Biochemist: Which surface does this antibody Fv cover on its target, a DUF4258 domain-containing protein from Candidatus Daviesbacteria?

The target is MKIVFTDHLLTRLKQRKISRNIVKEIFNQSLENYWDNLRNRHIVIGEVLYQGKYRKVMVAYDIIEKRIEAVTIHPITETEIKHRLQSGRWNYEKSKRKES

The starting Fv is VH: EVQLVESGPALVKPTQTLTLTCSFSGFSVSTSPIVISWIRQPPGKALEWLALIRFNEYSEYITYSSSLKTRLTISKDTSKSQVVLTMTNMDPVDTATYYCARRESSDTETNAALDLWGRGTLVTVSS VL: QPVLTQPPSASGTPGQRVTISCSGSSSNIGNTLISWYQQVPGTAPKLLIYGNDERPSGVPDRFSGSKSATSASLAISGLQSEDEADYYCAALARGNAPTWVFGGGTKLTVL

Predicted structure:
């Protein structure tokens, strides 16, 4: 499935100095997956090198027909994830990762 | 208090399947993931990574050493606080001490380091 | 297949500074975090350095780590007899399926 970057994502990548390859790495890993009930978007989490540290980084995305539209990216903490789950904002979701 | 303990047979015959268990205590399954690796060390030789499993209450991610992938299966039994490794078609060259180890992480970052190791269990494959 | 290369042995006398190298390529060292492990013979490995240069609680500050684009280094200052052990570098190799890579190990002898 192809990944398309929105203008908002491209802006965030520049602001946060994240390479496009990091977005692909996150989708390939697909370590944790959630549905965001507030934004009506999918969430994928990877563990990647960010500012010299290995961190959880989330990508919010839409699925439009047969493509992924990546919308935004930012680091996220375990505490932030727990709060979103406890509040019901996020629900667990099955991985979209294609096995090779 | 936080511990990993390996268990399994000390002696295995060639062609048999080895089953090893890593029992963990002092930490539990939650929304924060647990990451356990298996590493082996033949007598007098270097450490060799075999497999890892990353899991929480709902998600699971597994990787294997590419050279041994067809012989390895890793799984979890969260009700027993255990991770299980199986290795098929054992051979005398597989004689080694087998370790399980946990990856370190904090709320904000993961340092990709094995901060907690079990004592290891020696498995001898008879000739 | 990523490879981390260490010298098979190193030696020093008490009080000296010794360095142990860990060489690779920019693809297996340059974009990863390096950790170091000490293994006293007959025991399990123990984490010594993580995140290239950070020490866990309980590791003396005479142990230090550094990294460049293609190599990492462990330095032991004020060498002591109990530092006689095997030392391993390791990295989480990046890609579709991240895997651990260990160096071949360095046997440190304290003379």
């Amino acid at each position: 499935m192809k990944i398309v970057f929105t203008d908002h994502l491209l802006t965030r990548l520049k602001q946060r100095k994240i390479s496009r390859n990091i977005v692909k790495e996150i989708f390939n890993q697909s370590l944790e997956n959630y549905w965001d009930n507030l934004r009506n978007r999918h969430i994928v989490i990877g563990e990647v090198l960010y500012q010299g540290k290995y961190r959880k980084v989330m990508v919010a995305y839409d699925i439009i027909e047969k493509r992924i539209e990546a919308v935004t990216i930012h680091p996220i903490t375990e505490t932030e994830i727990k709060h979103r789950l406890q509040s019901g904002r996020w629900n667990y979701e099955k991985s979209k990762r294609k096995e090779s | 208090e936080v511990q990993l303990v390996e268990s399994g047979p000390a002696l295995v015959k060639p062609t048999q399947t080895l089953t090893l268990t890593c029992s963990f205590s002092g930490f539990s399954v939650s929304t924060s993931p647990i990451v356990i690796s298996w590493i082996r060390q033949p007598p007098g030789k270097a450490l060799e990574w075999l497999a890892l499993i990353r899991f929480n209450e709902y998600s699971e991610y597994i990787t294997y050493s590419s050279s041994l992938k067809t012989r390895l299966t890793i799984s979890k039994d969260t009700s027993k606080s255990q991770v299980v490794l199986t290795m098929t078609n054992m051979d005398p060259v597989d004689t080694a001490t087998y370790y399980c180890a946990r990856r370190e992480s904090s709320d904000t970052e993961t340092n990709a380091a094995l901060d907690l190791w079990g004592r290891g269990t020696l498995v001898t494959v008879s000739s | 297949q990523p490879v981390l290369t260490q010298p098979p042995s190193a030696s020093g006398t008490p009080g000296q500074r010794v360095t142990i190298s860990c060489s690779g390529s920019s693809s297996n060292i340059g974009n990863t975090l390096i950790s170091w492990y000490q293994q006293v013979p007959g025991t399990a490995p123990k984490l010594l350095i993580y995140g290239n240069d950070e020490r866990p609680s309980g590791v003396p500050d005479r142990f230090s780590g550094s990294k460049s684009a293609t190599s990492a280094s462990l330095a032991i200052s004020g060498l002591q007899s109990e530092d006689e052990a095997d030392y391993y570098c390791a990295a989480l190799a990046r890609g579709n399926a991240p895997t651990w890579v260990f160096g071949g190990g360095t046997k440190l002898t304290v003379l």

Structural biologist: It covers strands bearing Leu31, Glu32, Glu47, Tyr54 and Tyr92, and a helix bearing Glu78 and Thr79. Target residues have no prefix, while H: and L: mark the binder's heavy and light chains, each numbered sequentially. Every verdict on binding, like every structure, is computed rather than measured.

Biochemist: What does H:E57M/H:R103Y do?

Structural biologist: Predicted affinity is far lower. In the parent, meaning the best design so far, H:Arg103 forms a salt bridge with Glu47, and H:Glu57 has no stable contact. Losing the bridge may matter, but the mutant cannot be placed reliably.

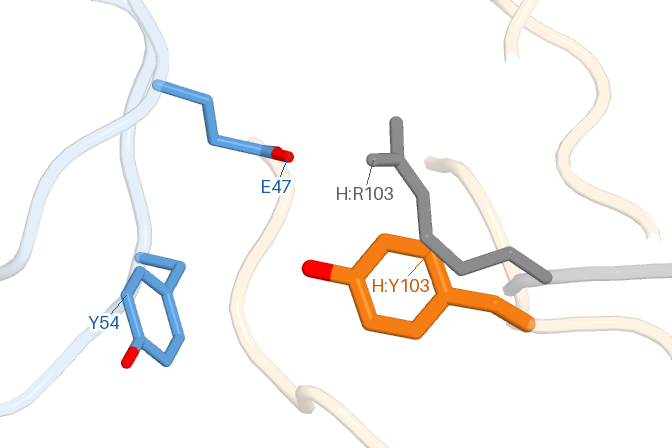
H:R103Y is shown near Glu47 and Tyr54, with the old side chain gray, the new one orange and target residues blue. Only one of the repeated predictions is pictured each time, with dashes for its possible hydrogen bonds; a bond that most other predictions lack is treated as absent in the text.

Biochemist: And H:R54T/H:Y58I/L:N31F?

Structural biologist: That is a large predicted loss, with no trustworthy pose. It removes the H:Arg54 bridges to Glu32 and Glu47 and the H:Tyr58 ring against Tyr92, and enlarges L:Asn31, which only grazes Leu49.

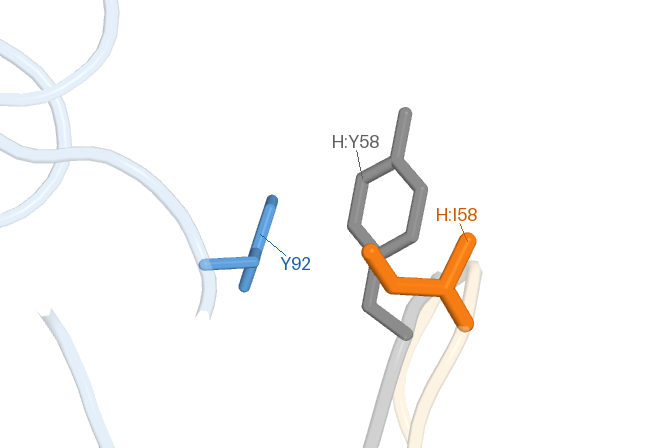
H:Y58I is overlaid on the parent's pose beside Tyr92.

Biochemist: What about H:T110V/L:L33H?

Structural biologist: Predicted affinity is higher, and this becomes the parent. H:Val110 keeps the backbone hydrogen bond to Tyr54 and, with a methyl replacing the hydroxyl, adds packing against Glu47, Tyr54 and Arg55. L:His33 retains leucine's contacts with Leu49 and Tyr54, reaches Lys53 and hydrogen-bonds to the Gly52 backbone. Either mutation could be responsible.

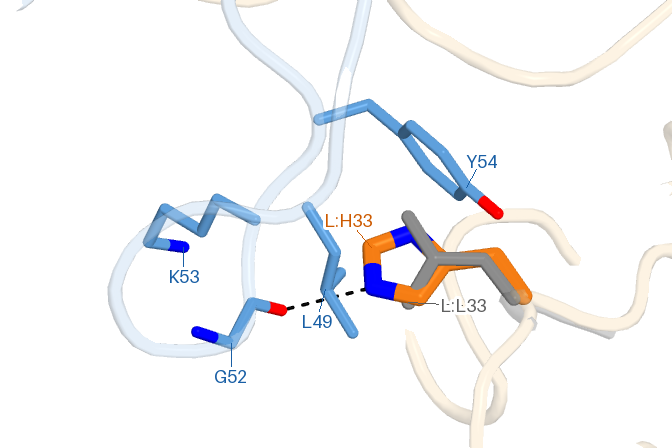
L:L33H is shown with Leu49, Gly52, Lys53 and Tyr54.

Biochemist: How does H:P33R/H:T108P/L:T32I fare?

Structural biologist: It is predicted to be very harmful. Its pose is uncertain, so the clues come from the parent. Arginine would put positive charge beside Lys56, proline could distort the backbone that bonds to Arg55, and isoleucine lacks the hydroxyl L:Thr32 offers Tyr54.

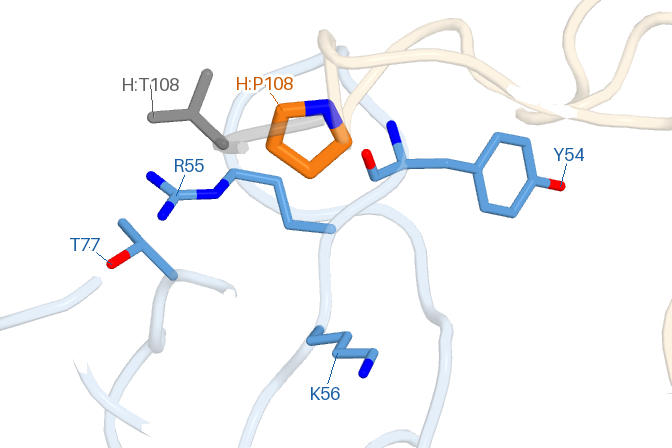
H:T108P is overlaid on the parent's pose near Arg55 and Thr77.

Biochemist: And H:P33E/H:D107T/L:N31V?

Structural biologist: Predicted affinity is much lower, and no dependable pose emerges. H:Pro33 rests against Lys56 in the parent, and L:Asn31 is peripheral. H:Asp107 hydrogen-bonds to Glu78 and Thr79, a network threonine may not sustain.

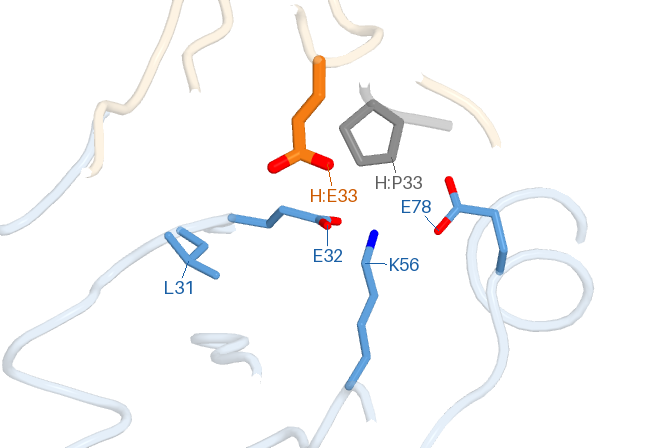
H:P33E is shown with Glu32, Lys56 and Glu78.

Biochemist: What happens with H:S32L/H:Y61W?

Structural biologist: It gives a predicted loss. H:Trp61 keeps tyrosine's Leu31 contact and adds Arg97 packing and a bond to the Gln29 backbone. H:Leu32 trades serine's hydrogen bond to Lys82 for packing on Glu78, perhaps a poor exchange among charged residues.

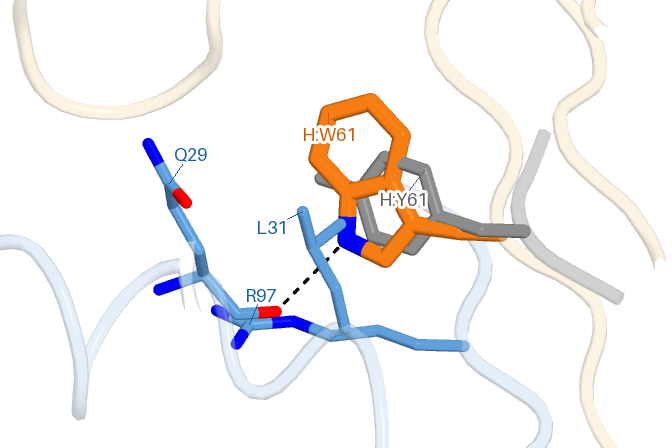
H:Y61W is shown with Gln29, Leu31 and Arg97.

Biochemist: And H:S59N/H:E109S/L:N31Y?

Structural biologist: The predicted loss is large, and the mutant has no reliable placement. H:Ser59 and L:Asn31 only brush the target in the parent, whereas H:Glu109 pairs with Lys53. The missing charge or the added bulk could be responsible.

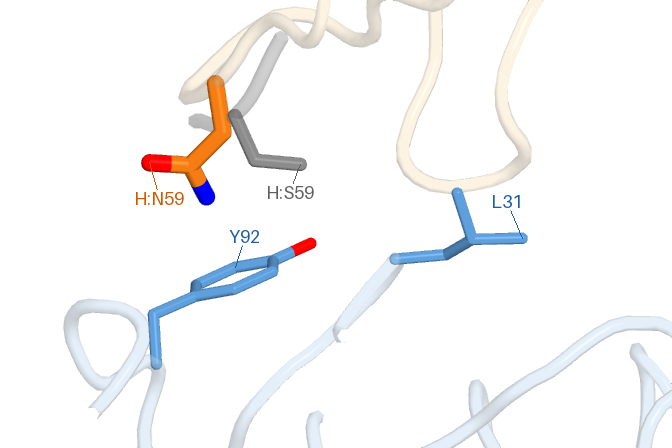
H:S59N is overlaid on the parent's pose near Leu31 and Tyr92.

Biochemist: What about H:R54Y/H:R103K/L:T32L?

Structural biologist: Predicted affinity is lower. H:Lys103 preserves the Glu47 bridge, but H:Tyr54 replaces arginine's salt bridges with hydrogen bonds to Glu32 and Lys56, and L:Leu32 loses the bond to the target's Tyr54. A neutral ring may suit the glutamates less well.

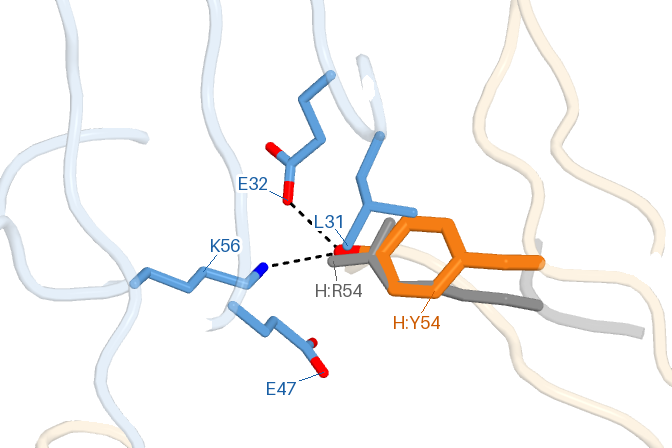
H:R54Y is shown with Leu31, Glu32, Glu47 and Lys56.

Biochemist: And H:P33Y/H:Y58L/H:R103Y?

Structural biologist: This is predicted to be strongly harmful. H:Tyr33 reaches Glu32, Tyr34 and Tyr92 instead of Lys56, and H:Leu58 still meets Tyr92. However, H:Tyr103 reduces the Glu47 bridge to a hydrogen bond, and light-chain bonds to Gly52, Lys53 and Tyr54 disappear, possibly outweighing the new packing.

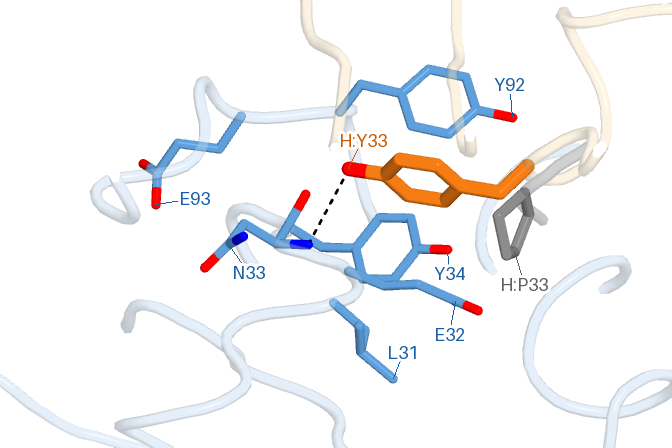
H:P33Y is shown near Glu32, Tyr34 and Tyr92, with the parent overlaid on the mutant's pose.

Biochemist: How does H:A112P/L:P98L do?

Structural biologist: It brings a predicted gain and is carried forward. H:Pro112 lies against Tyr54 as alanine does, and may stiffen its loop. L:Leu98 makes a hydrophobic contact with Leu31 that proline lacks, and nearby L:Asn96 gains a hydrogen bond to Asn28.

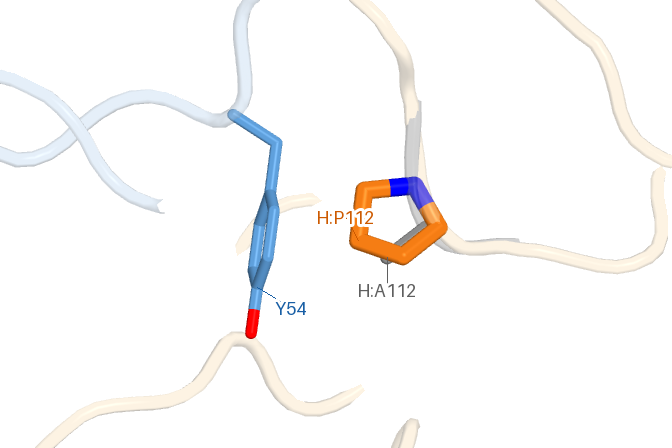
H:A112P is shown beside Tyr54.

Biochemist: And H:S32R/H:D107L?

Structural biologist: Predicted affinity is far lower. H:Arg32, like serine, hardly engages. H:Leu107 keeps the backbone-to-backbone bond with Glu78 and packs there, but loses aspartate's other hydrogen bonds to Glu78 and Thr79, which seems the likelier cause.

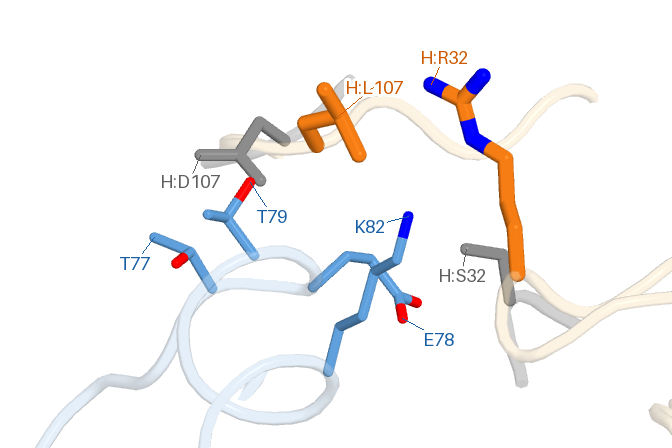
H:S32R/H:D107L is shown with Glu78, Thr79 and Lys82.

Biochemist: What about H:S59D/H:Y61R?

Structural biologist: It is predicted to be harmless but no improvement, so the parent stays. H:Asp59 remains marginal. H:Arg61 swaps packing on Gln29 and Leu31 for a bond to the Ser30 backbone, near the like-charged Arg97. Elsewhere a bond to Glu78 appears and one to Asn28 goes, so the effects may cancel.

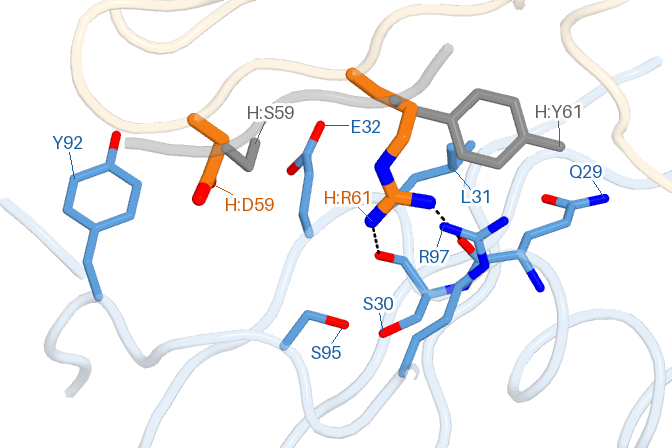
H:S59D/H:Y61R is shown with Ser30, Leu31, Glu32 and Arg97.

Biochemist: And H:T108K/H:V110G?

Structural biologist: There is a predicted loss. H:Lys108 gives up threonine's contacts with Arg55 and Thr77, and H:Gly110 sheds valine's packing, keeping only the backbone bond to Tyr54. H:Asp107 also loses hydrogen bonds, suggesting a looser loop.

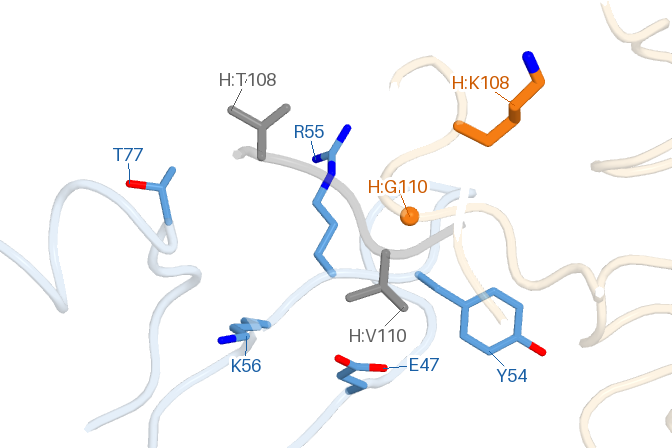
H:T108K/H:V110G is shown with Glu47, Tyr54, Arg55 and Thr77.

Biochemist: What does H:R54N/H:S106K do?

Structural biologist: Predicted affinity is lower. H:Lys106 merely skims Glu78, as serine does. The short, neutral H:Asn54 loses the Leu31 packing and the bridges to Glu32 and Glu47, probably the main cost.

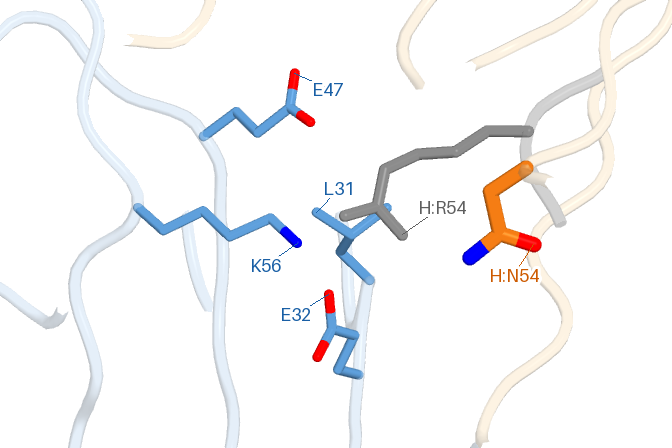
H:R54N is shown with Leu31, Glu32, Glu47 and Lys56.

Biochemist: And H:D107L/L:L92K?

Structural biologist: That pair is predicted to be very harmful. H:Leu107 loses aspartate's hold on Glu78 and Thr79, while L:Lys92, like leucine, scarcely reaches Tyr54. Bonds to Arg55 and Asn28 vanish elsewhere, so the disturbance seems to spread.

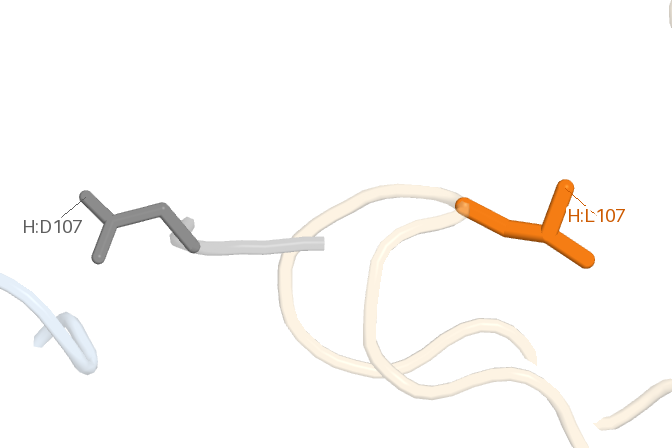
H:D107L is shown with the parent overlaid on the mutant's pose.

Biochemist: How about H:N56R/H:S59A/H:T108Y?

Structural biologist: It is predicted to be helpful and becomes the parent. Where asparagine hardly touches, H:Arg56 bridges Glu32 and Glu78, hydrogen-bonds to Tyr34 and lies against Tyr92. Its reach and charge plausibly suit these acids despite nearby Lys56. H:Ala59 gains packing on Tyr92, and H:Tyr108 leaves Thr77 to pack against Arg55 and bond with it. Their contributions cannot be separated.

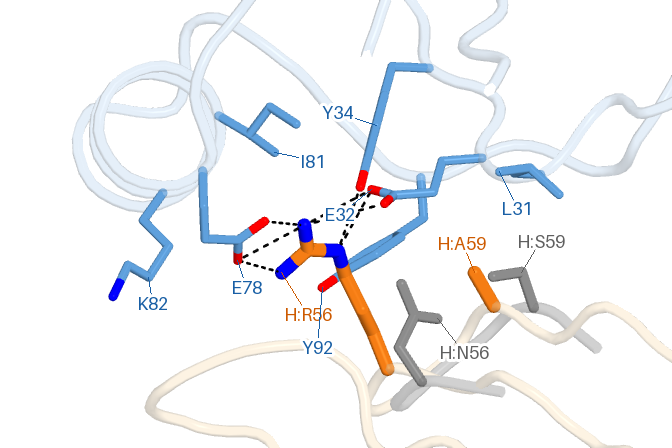
H:N56R/H:S59A is shown with Glu32, Tyr34, Glu78 and Tyr92.

Biochemist: And H:D107H/L:R94Y?

Structural biologist: Predicted affinity is much lower. H:His107 loses the bonds to Glu78 and Thr79. L:Tyr94 packs against Leu49 and Tyr54 but cannot replace the salt bridge that L:Arg94 makes with Glu47 in this parent.

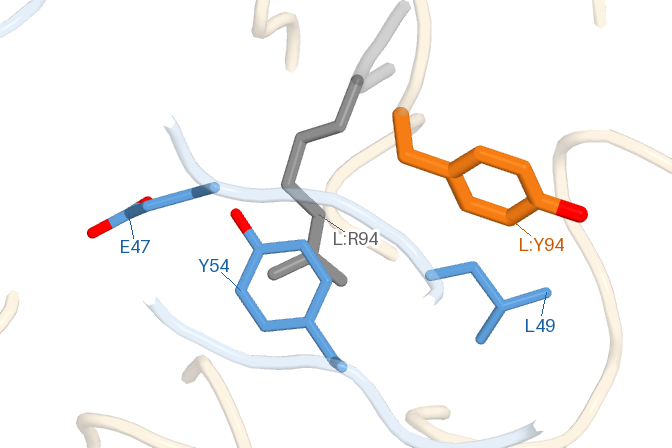
L:R94Y is shown with Glu47, Leu49 and Tyr54.

Biochemist: What about H:V110I/L:R94Q/L:N96S?

Structural biologist: It gives a large predicted loss. The pose shifts, and none of the new residues keeps a stable contact. Gone are the H:Val110 packing on Glu47, the L:Arg94 bridge, and the L:Asn96 bonds to Asn28 and Gln29.

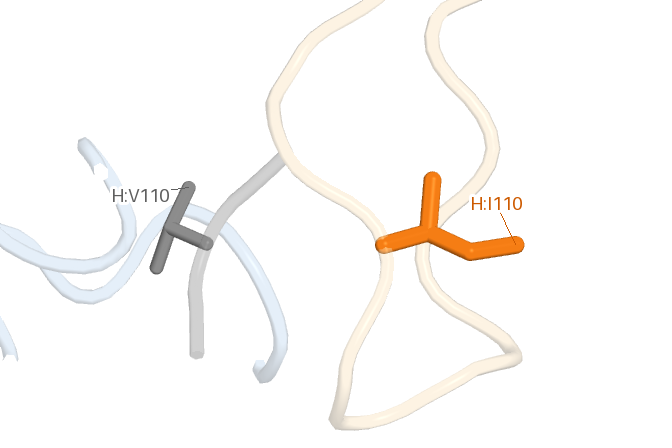
H:V110I is shown with the parent overlaid on the mutant's pose.

Biochemist: Which design is best overall?

Structural biologist: The one combining H:T110V/L:L33H, H:A112P/L:P98L and H:N56R/H:S59A/H:T108Y. Its predicted affinity is far higher than the starting design's, and its interface is confidently modelled.

Its sequence is VH: EVQLVESGPALVKPTQTLTLTCSFSGFSVSTSPIVISWIRQPPGKALEWLALIRFREYAEYITYSSSLKTRLTISKDTSKSQVVLTMTNMDPVDTATYYCARRESSDYEVNPALDLWGRGTLVTVSS VL: QPVLTQPPSASGTPGQRVTISCSGSSSNIGNTHISWYQQVPGTAPKLLIYGNDERPSGVPDRFSGSKSATSASLAISGLQSEDEADYYCAALARGNALTWVFGGGTKLTVL

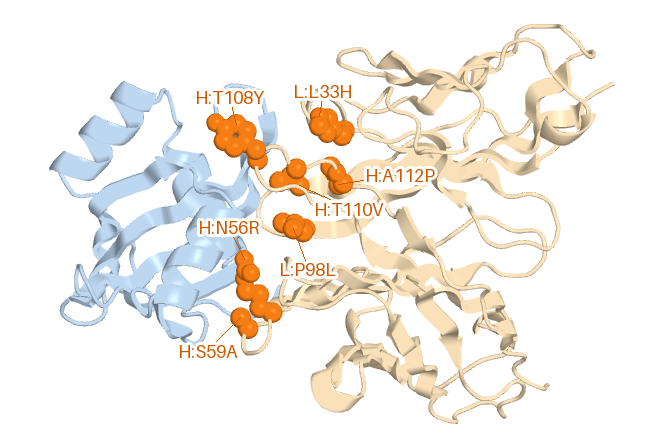
The final complex shows the target in pale blue and the binder in pale orange, with mutated side chains as orange spheres.

Biochemist: So what does this target want from a binder?

Structural biologist: The predictions favor arginines facing its glutamates: H:Arg54 and H:Arg56 at Glu32, with H:Arg56 also reaching Glu78, and H:Arg103 and L:Arg94 at Glu47. They favor short hydrogen-bonding side chains at the helices, H:Asp107 for Glu78 and Thr79 and L:Asn96 for Asn28. Aromatic or nonpolar residues supply the packing: H:Tyr58 and H:Ala59 on Tyr92, H:Tyr61 and L:Leu98 on Leu31, H:Tyr108 on Arg55, and H:Val110 on Glu47.

They disfavor neutralizing those arginines, and every mutant replacing H:Asp107 or H:Pro33 shows a large predicted loss. Because the mutations come in groups, each preference at a single position remains an inference.